Tuning a minibinder against an SRPBCC family protein

The target is an SRPBCC family protein, possibly a single domain of it. Its site consists mostly of strands, with neighboring loops and a tryptophan-rich helical stretch, and mixes hydrophobic and charged side chains.

Target sequence: MLKFAIDVDADAAWHALHSPAVLSEIYGPLITLEHLSPDDSPETAHPSYAVQMRLFGVIPLGRQLIALSDSIRDDRIGTVRIVRDSGIPLTGPLSSLDVWDHQMAVSPVPGDRRRTLWRDRLVIAGPLTPVLWPMLWVVWQWRQRRIRRIAPSWAGD

The binder has 87 residues, forming three helices, a short strand and connecting loops.

Starting design: NDPGEEQFEKDDEKNGGKNNPLDSVVIAFGEDALLHPQWGVKTLERVIAENEAAGNTLFPPDVAAELKKKLAEFKARVAELEAALAQ

Predicted complex (target, then binder):
């Protein structure tokens, strides 16, 4: 599981987790997301939507369902807020996966409410997982780097 | 609580509560491989129902067809895994 601190408060991080624009920014420019909604107003994005994924904006990787659900827990270190994306690869090479289960948790860094502890894990399964795993692992390291870099800009959103 | 959410918390504890980049992407096996496809079925059923309740306006028609095709595939996969685990 990835576990790292980011330079933004947990409320801002929580709102960012639900933004399709932020999701695109997290993946970019390594992976670009084209939204496949017939709706031209995605500001209050429906928690379920589809994207076309491309490597560097050019190589199609397939279509992905994004399907968010929320869970809020209190524990000894404070409020932990969890987004679960149990979306599913619909087409392309990733569609051989039987399992796509992505959980992201945000909570205040203990003793520093201006910073957030981000936890992040993807669970996959399927016949091609040994081949797909190295690419997805690299993508997850890229996402961590992007989240750390862009998180301060989420303040005041 | 959903068993997948409980598994997330347990897995965090197993790593001693520390960052482990190797476990950022995890391959599910055995019963864990069953739990996650069952969740995928629930997710697809919910999303398809939401689209139908909205008059099929949340997704383009070709994407809506892909969702239904994927649901059928996942139901078959769950049945296959349940049969294998009952052996």
């Amino acid at each position: 599981m990835l576990k790292f601190a980011i330079d933004v408060d947990a409320d801002a991080a929580w709102h960012a987790l639900h933004s399709p624009a932020v999701l695109s920014e997290i993946y970019g420019p390594l992976i670009t997301l084209e939204h496949l909604s017939p709706d031209d107003s995605p500001e209050t994005a429906h928690p379920s939507y589809a994207v076309q994924m491309r490597l560097f904006g050019v190589i199609p990787l397939g279509r992905q369902l994004i399907a968010l659900s929320d869970s809020i827990r209190d524990d000894r270190i404070g409020t932990v807020r969890i987004v679960r994306d149990s979306g599913i690869p619909l087409t392309g090479p990733l569609s051989s996966l039987d399992v796509w289960d992505h959980q992201m948790a945000v909570s205040p860094v203990p003793g520093d409410r201006r910073r957030t502890l981000w936890r992040d894990r993807l669970v996959i399964a399927g016949p091609l997982t040994p081949v797909l795993w190295p690419m997805l692992w690299v993508v997850w390291q890229w996402r961590q780097r992007r989240i750390r870099r862009i998180a301060p800009s989420w303040a005041g959103d | 609580n959903d068993p997948g959410e409980e598994q997330f918390e347990k897995d965090d504890e197993k790593n001693g509560g520390k960052n482990n980049p190797l476990d950022s992407v995890v391959i599910a096996f055995g019963e864990d491989a069953l739990l996650h496809p069952q969740w995928g079925v629930k997710t697809l059923e919910r999303v398809i129902a939401e689209n139908e309740a909205a008059g099929n306006t949340l997704f383009p028609p070709d994407v809506a067809a892909e969702l239904k095709k994927k649901l059928a595939e996942f139901k078959a996969r769950v049945a296959e895994l349940e049969a294998a685990l009952a052996q």

Every structure and binding effect described here is computed, not measured. Each variant makes one swap in the binder and is compared with the baseline, the best design so far.

1. Here R46K is examined, in helix 2, where the arginine only grazes the target's S48, A67 and L68. Predicted binding is unaffected. The lysine finds no lasting partner, suggesting that this position contributes little. As with any tie, the baseline stays unchanged.

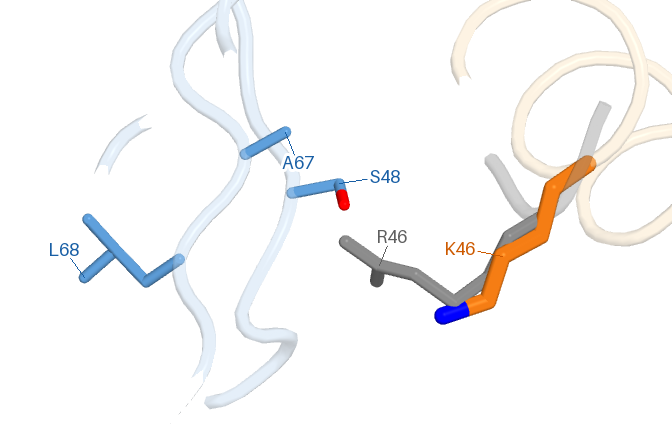
R46K, with the old side chain in gray, the new one in orange, and the target's S48, A67 and L68 in blue. In every panel, a dashed line is a polar contact in that particular model; some don't hold up in repeat predictions, and the text doesn't count them.

2. L44E replaces a helix 2 leucine that rests against the target's I88. Once it is introduced, the modelled binder is neither tighter nor weaker. Glutamate still touches I88, perhaps using the nonpolar stem of its side chain.

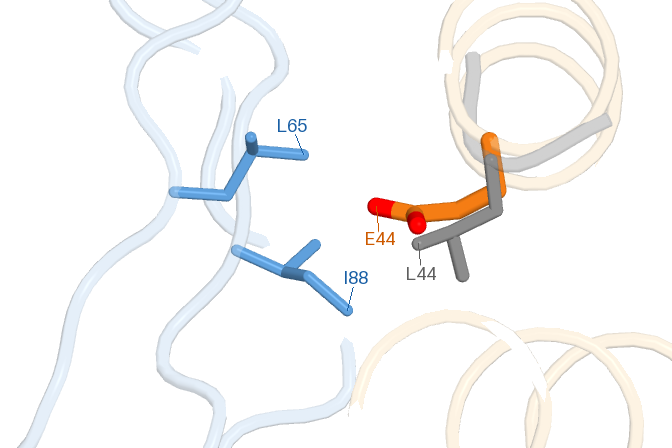
L44E beside the target's L65 and I88.

3. V25A trims a strand valine nestled among the target's L122, I124, W133, L136 and W140. This variant is predicted to bind about the same. Alanine touches only W133 and keeps the backbone hydrogen bond to it. The strand's backbone pairing may be enough to cushion the lost packing.

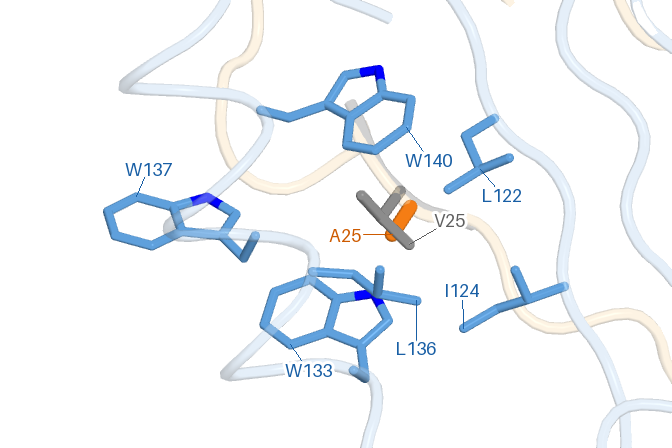
V25A among the target's L122, I124, W133, L136 and W140.

4. K70Y changes a helix 3 lysine that lies against the target's I88 and L90 and hydrogen-bonds to the backbone of S95. The calculation estimates no change in binding. Tyrosine reproduces those contacts, probably because it also combines a nonpolar body with a hydrogen-bonding tip.

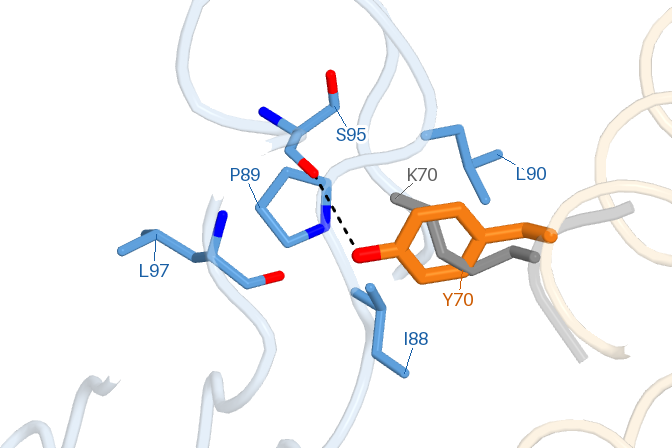
K70Y with the target's I88, L90 and S95.

5. H36Y alters a helix 2 histidine that touches the target's V99, D101 and V123 and hydrogen-bonds to D101. Predicted affinity improves, and this variant becomes the baseline. Tyrosine keeps the same neighbors without the hydrogen bond, while the binder's Q7 gains contact with the target's R121. The larger ring may cover the valines better.

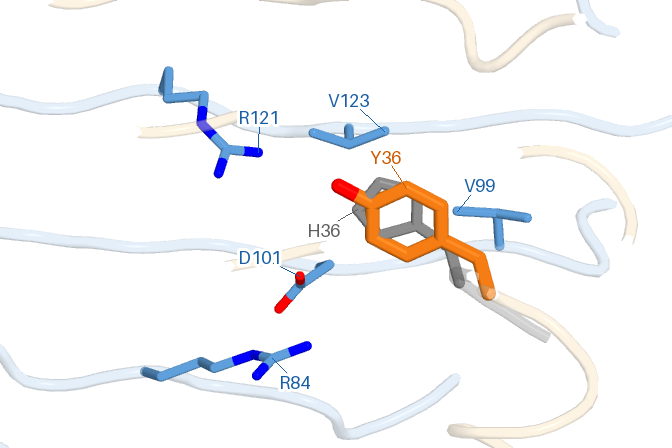
H36Y with the target's V99, D101 and V123.

6. P60L swaps a loop proline lying along the target's L36, S37 and P38. Introduce it and you get no shift in computed binding. Leucine meets the same residues, so this patch seems content with either nonpolar side chain.

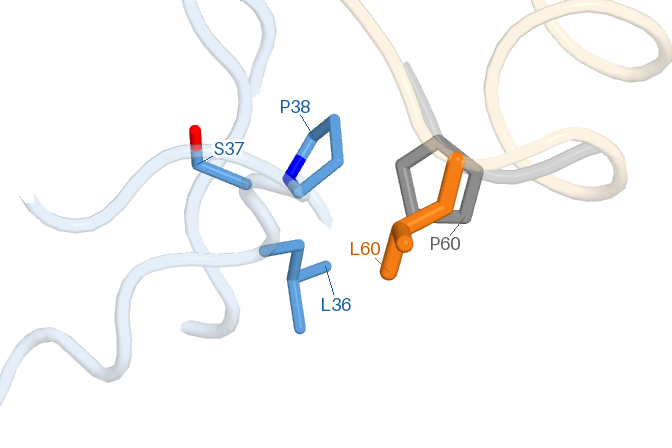
P60L along the target's L36, S37 and P38.

7. T43I replaces a helix 2 threonine that leans on the target's S86. Modelled binding is unaffected. Isoleucine keeps that contact and also reaches the target's I88, but the extra hydrophobic contact apparently adds little.

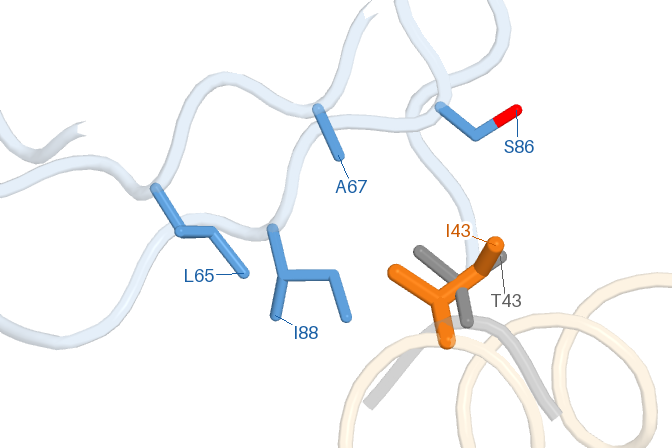
T43I near the target's S86 and I88.

8. E66L removes a helix 3 glutamate that forms a salt bridge with the target's R63 and touches T91. With this swap, the binder is expected to hold neither more nor less tightly. Leucine retains only the T91 contact. The bridge may be dispensable because the binder's D62 also pairs with that arginine.

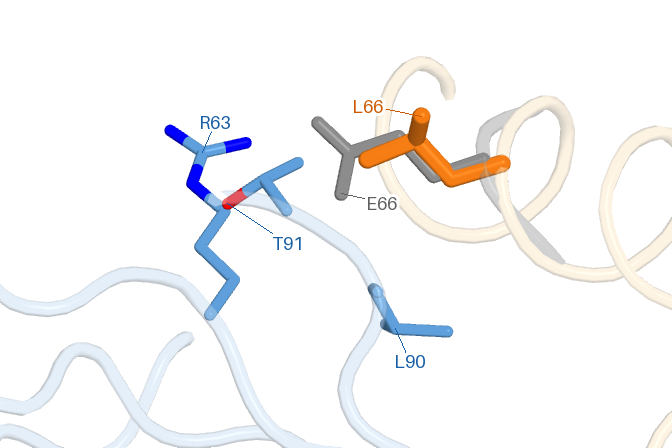
E66L with the target's R63, L90 and T91.

9. F59M exchanges a loop phenylalanine that sits against the target's S48, Y49, A50 and L65. The prediction is that it binds about as well as the baseline. Methionine leaves that patch and merely brushes the target's L36 and P38. The binder's E9 gains a salt bridge to the target's R119, but the contacts do not clearly explain the tolerance.

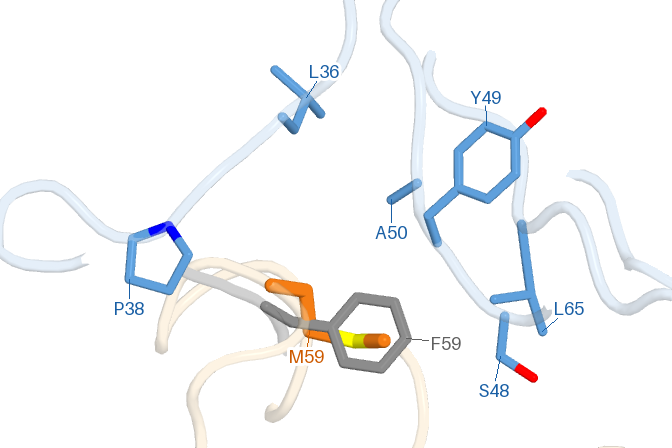
F59M with the target's L36, P38, S48, Y49, A50 and L65.

10. R77V replaces a helix 3 arginine that lies against the target's D98 and pairs with its charge. Estimated binding does not change. Valine still touches D98 but cannot form the salt bridge, which may be worth little in competition with water.

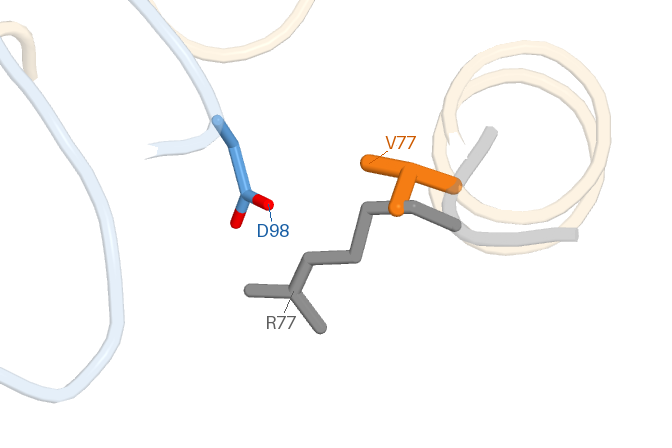
R77V beside the target's D98.

11. Q7T shortens a helix 1 glutamine in contact with the target's R121. Computed affinity shows no departure from the baseline. Threonine hydrogen-bonds to R121 through both backbone and side chain, while the binder's G4 loses its bond to the target's Q103. These changes may cancel out.

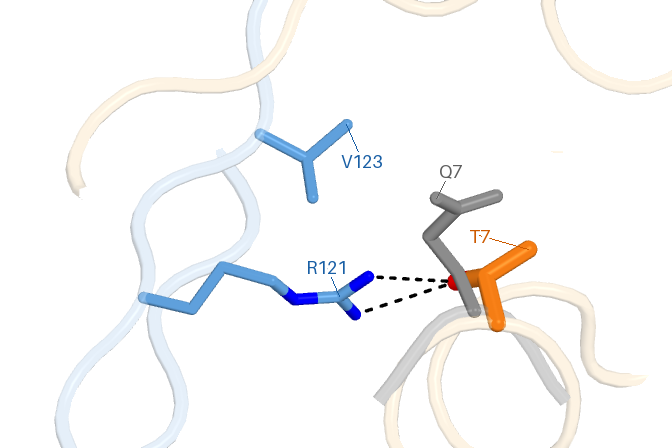
Q7T with the target's R121 and V123.

12. F74L changes a helix 3 phenylalanine that presses on the target's I88 and D98. Make this swap and you get an improvement in predicted binding, so it joins H36Y in the baseline. Leucine touches only D98, but the binder's K70 gains a hydrogen bond to the target's L97 backbone, and the binder's V63 meets the target's L36. A smaller side chain may let helix 3 settle more comfortably.

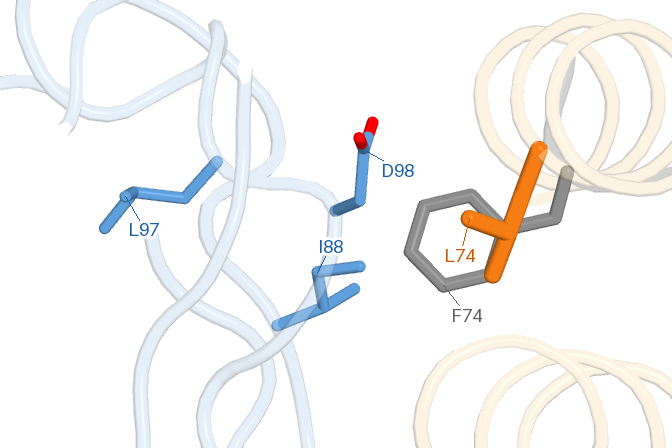
F74L with the target's I88, L97 and D98.

13. A28F enlarges an alanine just past the binder's strand, whose backbone hydrogen-bonds to that of the target's I124. Predicted binding is diminished, and the swap is dropped. Phenylalanine keeps the bond and adds contact with the target's V123, while the binder's E9 loses a salt bridge to the target's R73. The ring may be awkward to accommodate, though the contacts do not settle the cause.

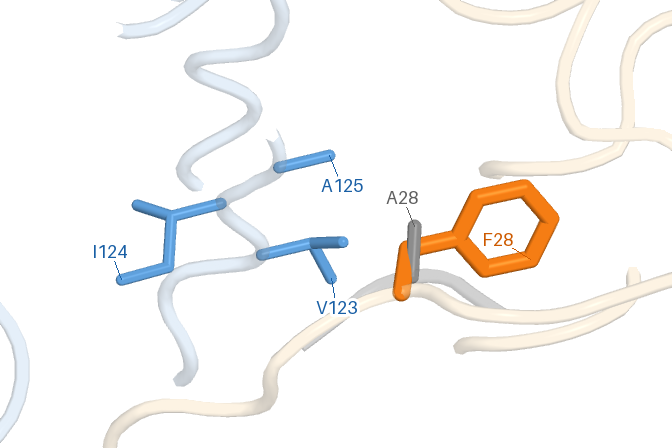
A28F beside the target's V123, I124 and A125.

14. E6N replaces a glutamate in the binder's opening loop that has no stable contact with the target. Once it is introduced, the binder is predicted to be tighter, and the swap enters the baseline. Asparagine hydrogen-bonds to the target's R73. The binder's G4 regains its bond to the target's Q103, and the binder's F8 reaches the target's I82 and M104. The shorter, neutral side chain probably helps seat this whole segment.

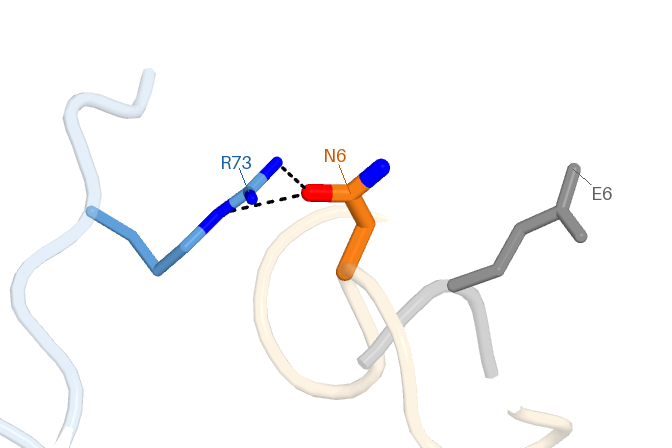
E6N beside the target's R73.

15. E50M swaps a helix 2 glutamate that skims the target's H46 and S48. This variant is expected to bind about the same, so the baseline stands. Methionine makes no persistent contact, which suggests a position on the fringe of the site.

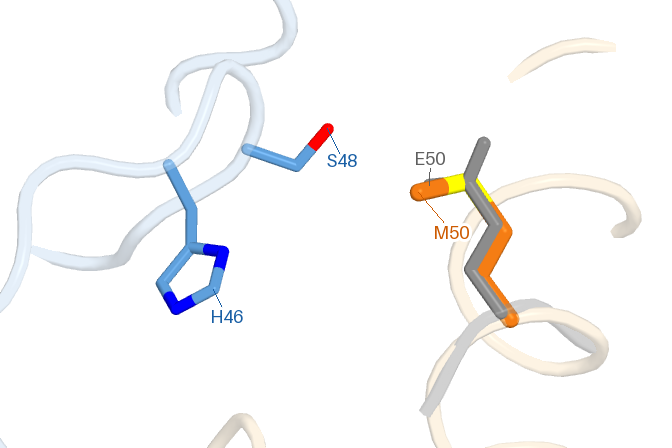
E50M near the target's H46 and S48.

The best design overall is E6N+H36Y+F74L, predicted to bind far better than the start, with a confidently modelled interface.

Final design: NDPGENQFEKDDEKNGGKNNPLDSVVIAFGEDALLYPQWGVKTLERVIAENEAAGNTLFPPDVAAELKKKLAELKARVAELEAALAQ

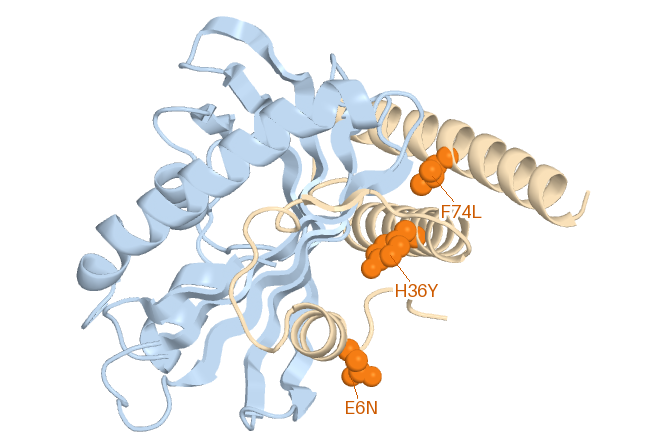
The final complex, with the target in pale blue, the binder in pale orange, and the side chains of E6N+H36Y+F74L as orange spheres.

So what does this target want? In the models, binder residues 24 to 28 pair their backbone with the target's L122 and I124. The binder's F8 supplies broad aromatic packing, and its acidic D2, D11, D12 and D62 meet basic target side chains. These features persist from start to finish, though no variant tests their removal.

The predictions favor tyrosine over histidine at binder position 36, against the target's V99 and V123. They favor leucine over the bulkier phenylalanine at position 74, and a short, neutral asparagine at position 6, within hydrogen-bonding reach of the target's R73. Binder positions 7, 25, 43, 44, 46, 50, 59, 60, 66, 70 and 77 each tolerate the one alternative tried, which need not hold for several swaps together.

The predictions argue for keeping binder position 28 small and avoiding a bulky ring there. They also caution against judging a swap by its own contacts: on this surface, a side chain that touches less can serve better, apparently when it lets its neighbors fit.